# Tuning a nanobody against a DUF982 protein from Phyllobacterium

In the middle of this site sat a leucine, projecting from a target helix where all three CDR loops of the starting nanobody reached it. The target was a DUF982 domain-containing protein from Phyllobacterium, and the sequence used may be just one domain of it.

Target sequence: MRRLRFESVTVETRHVGRYRVIASVDAAADFLAHDWPTEKGPIHLRARIACLDALENALSADEAREAFIEAAKESGILIRDDR

Starting nanobody (VHH, 116 residues): EVQLVESGGGLVQAGGSLRLFCAASGFTVSNADLAWLRQAPGKRREWVALINSAGSTAYADSVKDRFTISRDNAKNTVSLQMNSLKPEDTAIYFCARVQNPYSQLWGQGTQVTVSS

Backbone model:
């Protein structure tokens, strides 16, 4: 399975003061679905769809990364987008 | 069996309007995460509009202010109202449900053709 790597994004987790570094579409999809620490807005769903499209080679890994960042901004959990 | 069936597509003149419907069976739309996507010949599939389980919506920039997604819980459908149609909106339109982190459910699609 190709992991579809991208430049890392650091986000807050459910545990205050603990962060997660996300550097692939697979990791982003899993975090969106299972580990999202706050309420899920519409941009969270956009990011899930972007990750699914990228896994099906219908979107680039970088495009999925940008959608993930926007979801993290919506939820106020973005710590660093390492670009 | 879980199914999505799109309908309402057709041929329409530029500047016209069309309403698409997505009928769900095997699950209720009221608590589901649903989207409309489209694919034109020779192009990548692209996101159009979405509605999450809480009822919040978002739209792709290319369709914002022209398209409206809505949910009818009594009829178990999701619809897409498309106004001010342009030839570049020509595509097969798909209703999709996000199931888990690695899969989504698709309907068969409905063709929309916008003539100039």
């Amino acid at each position: 399975m190709r992991r579809l790597r991208f430049e890392s994004v650091t986000v807050e987790t459910r545990h205050v003061g603990r962060y997660r570094v996300i550097a692939s579409v697979d990791a982003a999809a899993d975090f969106l679905a299972h580990d999202w620490p706050t309420e899920k807005g519409p941009i969270h769903l956009r990011a899930r769809i972007a990750c699914l499209d990228a896994l099906e080679n219908a979107l680039s890994a970088d495009e999925a990364r940008e959608a993930f960042i926007e979801a993290a901004k919506e939820s106020g959990i973005l710590i660093r987008d390492d670009r | 069996e879980v199914q999505l069936v799109e309908s309402g597509g057709g041929l329409v003149q530029a500047g016209g309007s069309l309403r698409l419907f997505c009928a769900a069976s095997g699950f209720t739309v009221s608590n589901a995460d649903l989207a409309w996507l489209r694919q034109a010949p020779g192009k990548r599939r692209e996101w159009v509009a979405l509605i999450n389980s809480a009822g919040s919506t978002a739209y792709a920039d290319s369709v914002k202010d022209r398209f409206t997604i809505s949910r009818d819980n009594a009829k178990n459908t999701v619809s897409l109202q498309m106004n001010s149609l342009k030839p570049e909106d020509t595509a097969i339109y798909f209703c999709a449900r996000v199931q888990n982190p690695y899969s989504q459910l698709w309907g068969q699609g409905t063709q929309v053709t916008v003539s100039s």

All structures and binding effects here were model predictions, and experiments might show something different. Residues are numbered sequentially along each chain, without an antibody numbering scheme.

## Round 1: Asp33 and Ser56

The binder received asparagine in place of Asp33 in CDR1 and tyrosine in place of Ser56 in CDR2. The old residues lay against the target's Leu45 and Pro42, respectively. The predicted effect was stronger binding, and this became the running best.

Both new residues kept those partners. Elsewhere, binder Leu50 reached target Ile49, binder Asn52 hydrogen-bonded to the backbone of target Lys40, and the backbone of binder Gln99 bonded to target Arg48. A neutral amide may suit a leucine neighbour better than a carboxylate does, though neither change was tested alone.

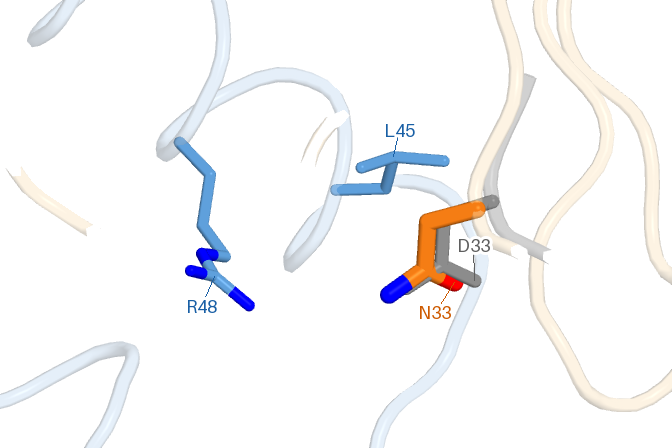
Asparagine in place of Asp33 near target Leu45 and Arg48, with the old side chain gray, the new one orange and target residues blue. Each close-up shows one of several predicted models, with close polar atoms joined by dashes; the text counts only contacts that most of the models share.

## Round 2: Tyr56 and Val98

Next came glutamine in place of Tyr56, which touched target Pro42, and isoleucine in place of Val98, a CDR3 residue resting on target Leu45, Arg48, Ile49 and Leu52. So changed, the binder was predicted to bind more readily, and both changes were carried forward.

Each position kept its partners, although binder Asn52 lost its hydrogen bond and binder Tyr102 left target Leu55. Isoleucine's extra carbon plausibly filled the largely hydrophobic helix face better, but Gln56 may share the credit.

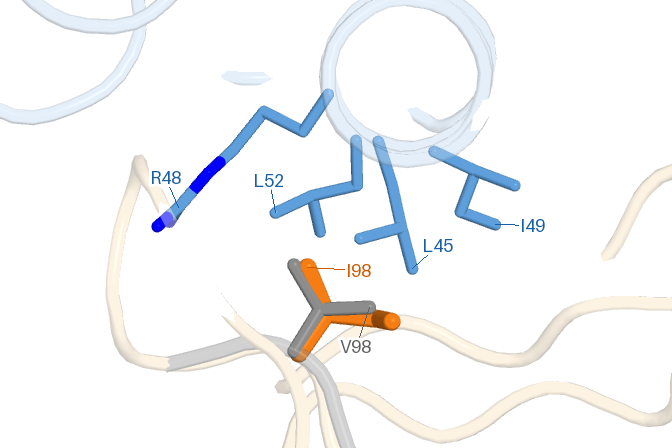
Isoleucine in place of Val98, with target Leu45, Arg48, Ile49 and Leu52.

## Round 3: Gln99 and Pro101

CDR3 took glutamate in place of Gln99, whose backbone bonded to target Arg48, and alanine in place of Pro101, which sat against target Ala29, Ala33 and His34. According to the prediction, the binder was no better or worse at holding the target, so the running best stayed.

Both new residues only grazed the target, and binder Tyr102 lost a hydrogen bond to target Asp30. The backbone of binder Asn100 took over the bond to Arg48, which may have compensated.

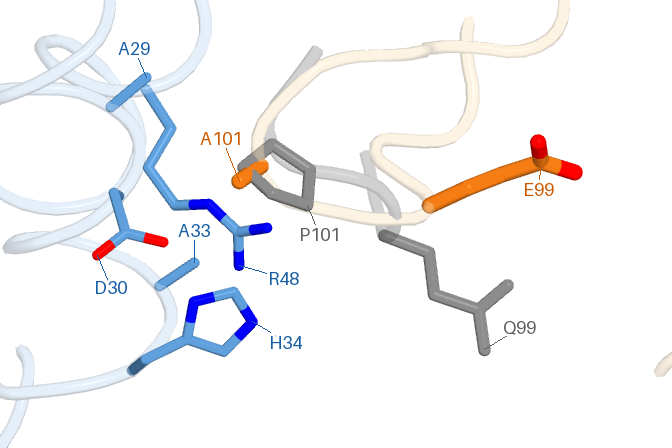
Alanine in place of Pro101 and glutamate in place of Gln99, with target Ala29, Asp30, Ala33, His34 and Arg48.

## Round 4: Ala35 and Ile98

This round put methionine in place of Ala35, a CDR1 residue just brushing target Ile49, and tyrosine in place of Ile98, which covered the target helix from Leu45 to Leu52. As a result, computed affinity fell sharply, and the pair was dropped.

Both new side chains pressed on Ile49, but position 98 lost its other partners. Binder Leu50 came off Ile49, and binder Arg45 lost its salt bridge to target Glu56. Two larger residues converging on one spot probably crowded it.

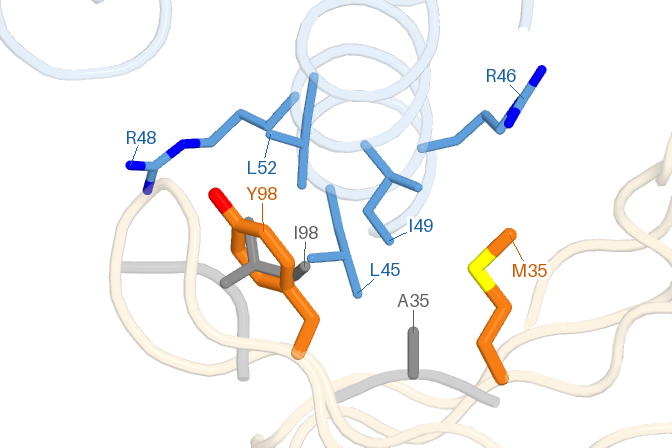
Tyrosine in place of Ile98 and methionine in place of Ala35, with target Leu45, Arg46, Arg48, Ile49 and Leu52.

## Round 5: Asn52 and Asn100

The changes were tryptophan in place of Asn52 in CDR2, which leaned on target Leu45, and aspartate in place of Asn100 in CDR3, which skimmed target Arg48 and Leu52. The expected effect was much weaker binding, and neither was kept.

The model could not place this variant reliably, leaving no contacts to interpret. Tryptophan may have been too large, though the new charge could also have mattered.

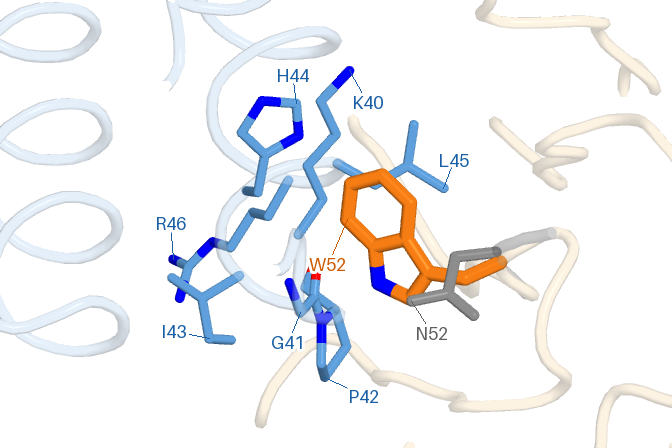
Tryptophan in place of Asn52, laid onto the earlier design's pose beside target residues Lys40 through Arg46.

## Round 6: Pro101

The only change was tyrosine in place of Pro101, the CDR3 residue against target Ala29, Ala33 and His34. With it, the modelled binder bound far less readily, so proline stayed.

Tyrosine kept those partners and added target Asp30, while binder Tyr102 lost its hydrogen bond to that aspartate. Since alanine had been tolerated in round 3, excess bulk seemed a likelier cause than the loss of proline's rigidity.

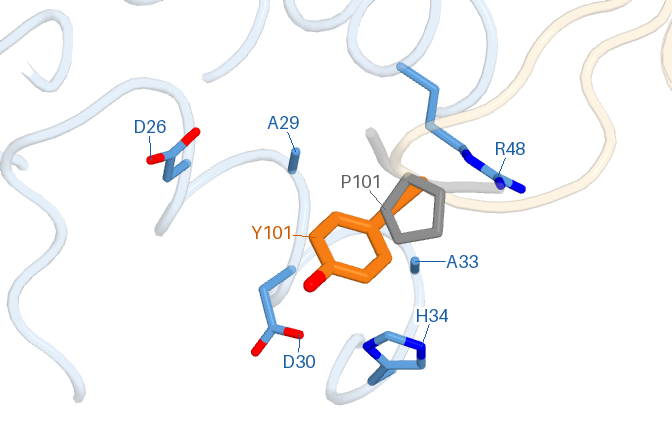
Tyrosine in place of Pro101, with target Asp26, Ala29, Asp30, Ala33, His34 and Arg48.

## Round 7: Ile51 and Asn52

CDR2 received valine in place of Ile51 and tyrosine in place of Asn52. The isoleucine had hardly reached target Leu45, whereas the asparagine rested on it. The prediction made this binder much worse at holding the target, and it was set aside.

No dependable bound arrangement emerged. Together with round 5, this suggested little room for an aromatic ring at position 52, although a second change accompanied it each time.

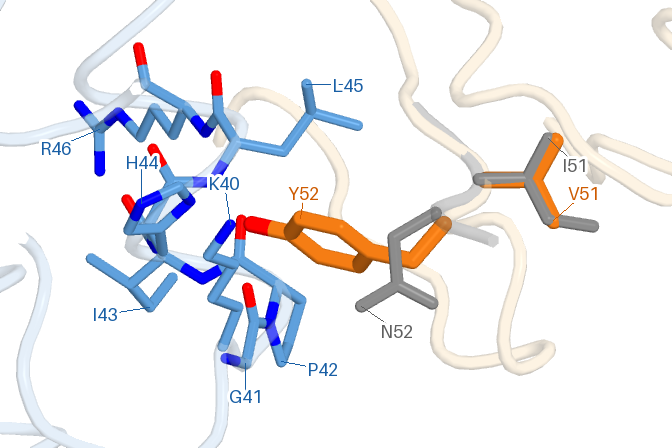
Tyrosine in place of Asn52 and valine in place of Ile51, laid onto the earlier design's pose beside target Lys40 through Arg46.

## Round 8: Gln104

Here CDR3 had arginine in place of Gln104, which lay against target Leu52. Predicted affinity increased as a result, and this became the running best.

Arg104 kept the leucine contact and formed salt bridges with target Asp53 and Glu56, while binder Tyr102 regained target Leu55. Arginine probably suited this spot because its aliphatic stem could cover the leucine while its charged tip reached the acids.

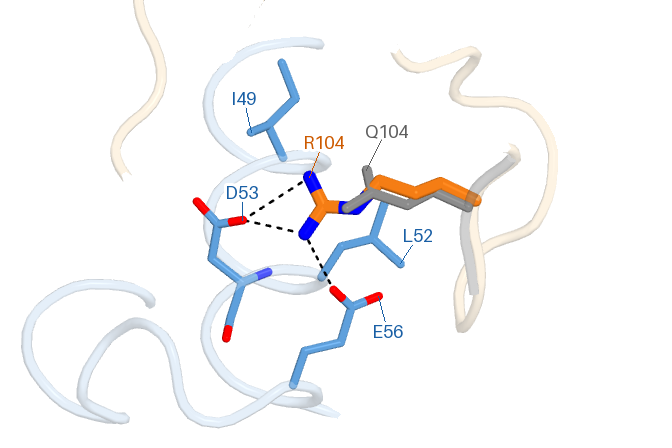
Arginine in place of Gln104, with target Ile49, Leu52, Asp53 and Glu56.

## Round 9: Tyr102

Tryptophan went in place of Tyr102, the CDR3 residue touching target Asp26, Ala29 and Leu55. The predicted effect was neither stronger nor weaker binding, and tyrosine was retained.

Trp102 hydrogen-bonded to the backbone of target Asp26 and lay against Asp30 and Leu55, while binder Trp47 picked up target Ile49. It looked like an even trade between two workable sets of contacts.

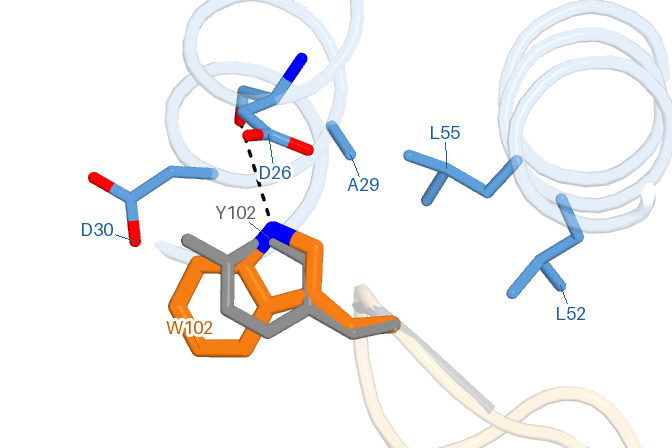
Tryptophan in place of Tyr102, with target Asp26, Ala29, Asp30, Leu52 and Leu55.

## Round 10: Asn33

CDR1 took phenylalanine in place of Asn33, the neighbour of target Leu45. The binder was now predicted to bind much less readily, and the change was discarded.

The model found no trustworthy placement for it. A hydrophobic ring beside a leucine sounds attractive, but the space was probably too tight to admit one.

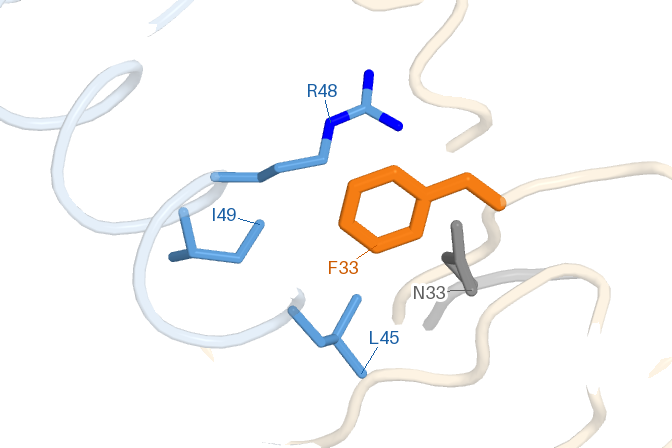
Phenylalanine in place of Asn33, with target Leu45, Arg48 and Ile49.

## Round 11: Leu50 and Thr57

This CDR2 pair was valine in place of Leu50, which spanned target Pro42, Leu45, Arg46 and Ile49, and histidine in place of Thr57, which grazed Pro42. According to the prediction, the binder held the target about as well as before, and the running best stood.

Val50 reached only Pro42 and Leu45, and His57 remained peripheral. Binder Asn52 traded its Leu45 contact for a bond to the backbone of target Lys40, and binder Ala58 met Pro42, while contacts with the target's Leu55 and Ala58 lapsed. The gains and losses apparently balanced.

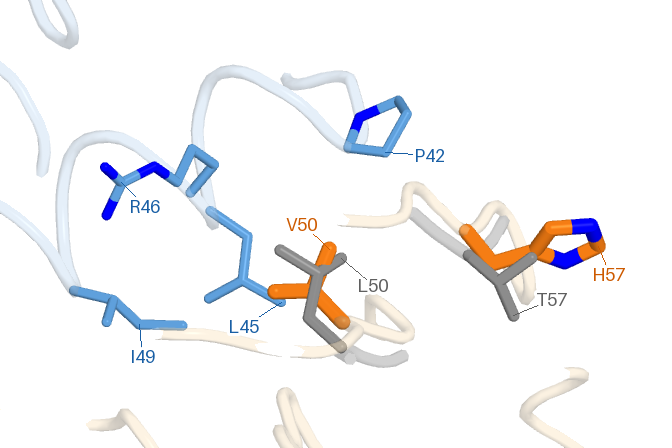
Valine in place of Leu50 and histidine in place of Thr57, with target Pro42, Leu45, Arg46 and Ile49.

## Round 12: Asn100 and Arg104

CDR3 received arginine in place of Asn100, lightly touching target Arg48 and Leu52, and phenylalanine in place of Arg104, which covered Leu52 and paired with target Asp53 and Glu56. Computed affinity dropped steeply as a result, and neither was adopted.

The modelled complex was too uncertain to read. Phenylalanine could not have kept the salt bridges, and Arg100 may have been repelled by target Arg48.

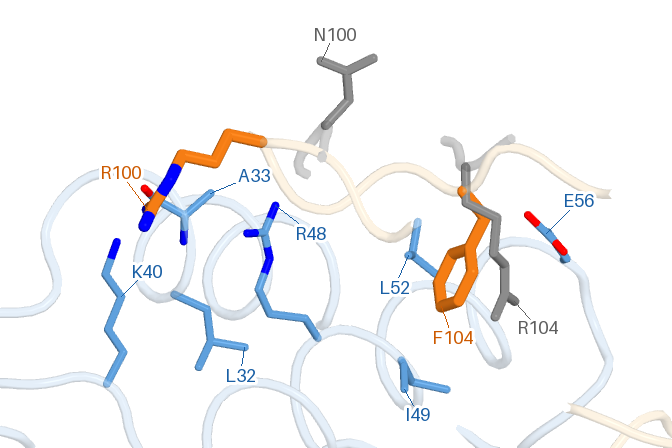
Phenylalanine in place of Arg104 and arginine in place of Asn100, laid onto the earlier design's pose near target residues including Arg48, Ile49, Leu52 and Glu56.

## Round 13: Ile98 and Tyr102

Histidine went in place of Ile98, seated on target Leu45, Arg48, Ile49 and Leu52, and arginine in place of Tyr102, beside target Asp26, Ala29 and Leu55. The expected effect was essentially unchanged binding, so the running best remained.

His98 held only Leu45 and Ile49, whereas Arg102 made salt bridges with target Asp26 and Asp30. Binder Trp47 gained Ile49, and binder Pro101 lost target His34. The new charge pairs may have offset poorer packing, or both changes may have been nearly neutral.

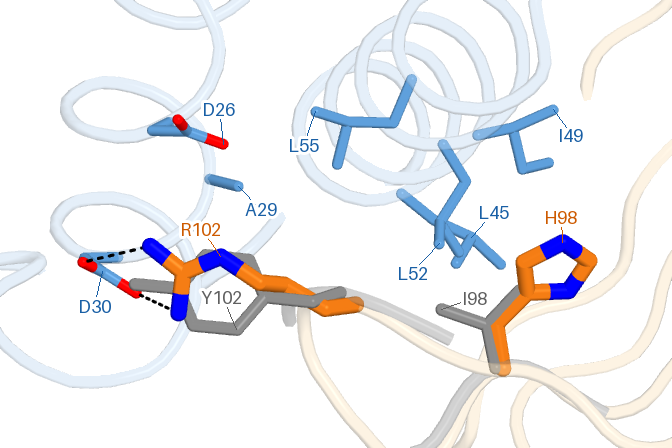
Arginine in place of Tyr102 and histidine in place of Ile98, with target residues including Asp26, Asp30, Leu45 and Ile49.

## Round 14: Leu50 and Pro101

This round combined arginine in place of Leu50, which contacted target Pro42, Leu45, Arg46 and Ile49, with alanine in place of Pro101, next to target Ala29, Ala33 and His34. By the prediction, the binder became far worse at holding the target, and both were rejected.

There was no reliable docked structure. Because Ala101 had been tolerated in round 3, suspicion fell on Arg50, which would bring a positive charge onto a hydrophobic patch beside target Arg46.

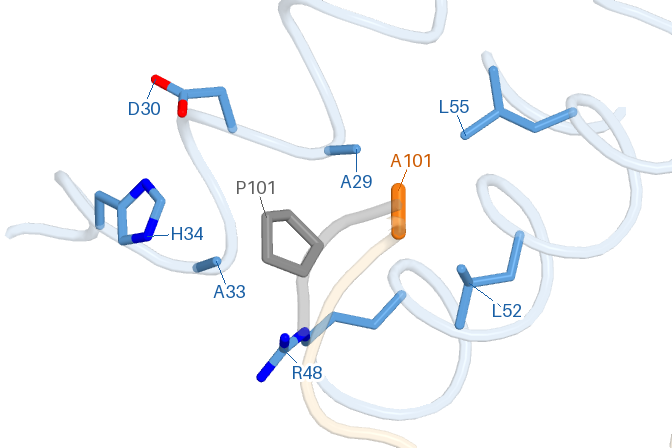
Alanine in place of Pro101, laid onto the earlier design's pose near target residues including Ala29, Asp30, Ala33 and His34.

## Round 15: Asn33 and Ala35

CDR1 had methionine in place of Asn33, which touched target Leu45, and phenylalanine in place of Ala35, at the fringe of target Ile49. The result was a large decrease in predicted affinity, and the pair went no further.

Met33 met Leu45 and Phe35 met Ile49, but binder Asn52 and Ile98 lost those respective contacts, and binder Gln99 lost its bond to target Arg48. As in rounds 4 and 10, the likely trouble was bulk in CDR1, here seemingly displacing neighbours from the helix.

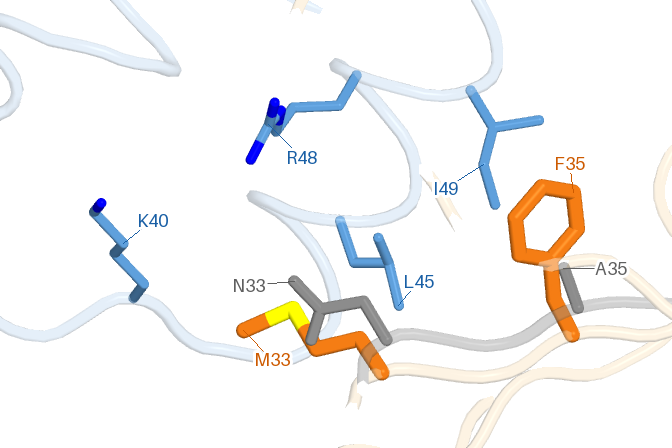
Methionine in place of Asn33 and phenylalanine in place of Ala35, with target Lys40, Leu45, Arg48 and Ile49.

## Round 16: Arg104

Phenylalanine in place of Arg104 was now tried alone, at the position contacting target Leu52, Asp53 and Glu56. This binder was predicted to bind less readily, so arginine stayed.

The ring lay on target Ile49 and Leu52, without the salt bridges. Binder Ile98 lost Ile49, and binder Gln99 lost its bond to target Arg48. Hydrophobic contact apparently could not replace the charge pairing. The decline was milder than in round 12, suggesting that Arg100 had done additional harm there.

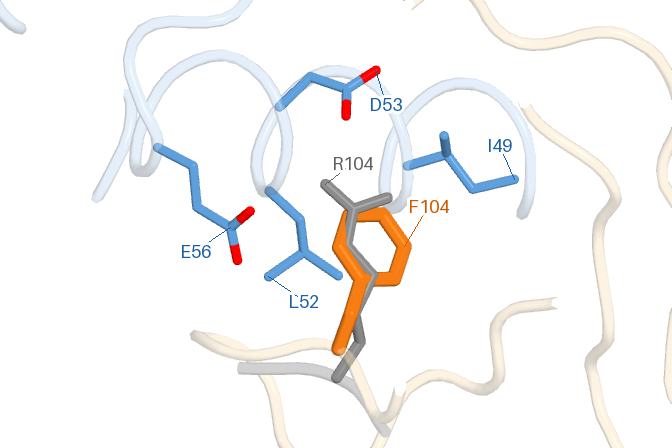
Phenylalanine in place of Arg104, with target Ile49, Leu52, Asp53 and Glu56.

## Round 17: Gln99

The single change was glutamate in place of Gln99, whose backbone hydrogen-bonded to target Arg48. The modelled effect was that binding got neither stronger nor weaker, and glutamine was kept.

Glu99 preserved the bond but formed no salt bridge with Arg48, and binder Tyr102 slipped off target Leu55. The side chain probably mattered little because this contact ran through the main chain.

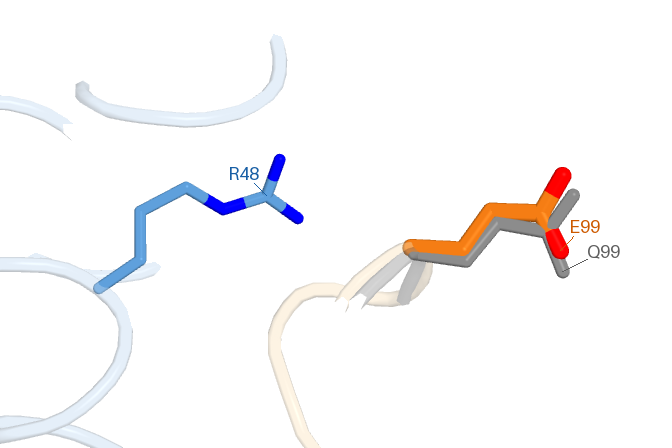
Glutamate in place of Gln99, with target Arg48.

## Round 18: Leu50 and Ser103

The binder received alanine in place of Leu50, which covered target Pro42, Leu45, Arg46 and Ile49, and leucine in place of Ser103, a CDR3 residue scarcely reaching target Leu52. According to the prediction, it became worse at holding the target, and neither change was kept.

Ala50 retained only Leu45, and Leu103 stayed marginal. Binder Trp47 reached Ile49, but that probably could not make up for the packing lost at position 50.

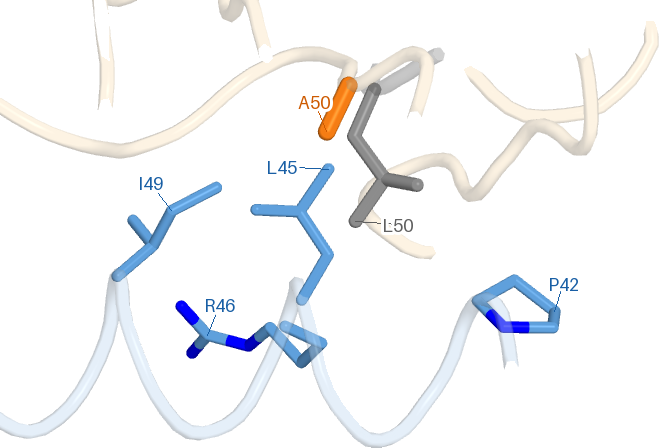
Alanine in place of Leu50, with target Pro42, Leu45, Arg46 and Ile49.

## What this target wants from a binder

The best design overall came from round 8 and carried Asn33, Gln56, Ile98 and Arg104. It was predicted to bind far better than the start, with a confidently modelled interface.

Final sequence: EVQLVESGGGLVQAGGSLRLFCAASGFTVSNANLAWLRQAPGKRREWVALINSAGQTAYADSVKDRFTISRDNAKNTVSLQMNSLKPEDTAIYFCARIQNPYSRLWGQGTQVTVSS

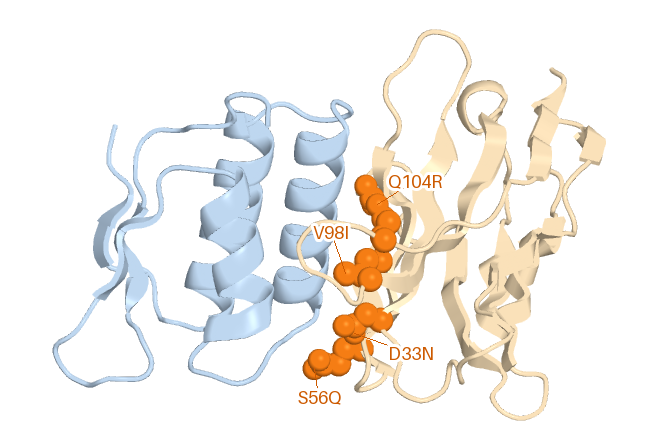
The whole final complex, with the target pale blue, the binder pale orange and side chains that differ from the start as orange spheres.

The predictions favored medium-sized aliphatic residues, binder Leu50 and Ile98, against the target helix bearing Leu45, Ile49 and Leu52. Valine at 50 and histidine at 98 were tolerated in paired changes. Around that core they favored compact binder residues at Asn33, Ala35 and Asn52, with Gln56 on target Pro42 and proline or alanine at 101.

At the target's acidic edge they favored positive charge. Binder Arg104 paired with target Asp53 and Glu56, while framework Arg44 and Arg45 paired with target Glu63 and Glu56, respectively. Binder position 102 accepted several large side chains, and position 99 contributed through its backbone.

The predictions argued against aromatic rings at binder positions 33 and 101, and against trading Arg104 for a hydrophobic ring. Less certainly, because the changes came in pairs, they also disfavored bulk at 35 and 52, tyrosine at 98, a charge at 100, and arginine or alanine at 50.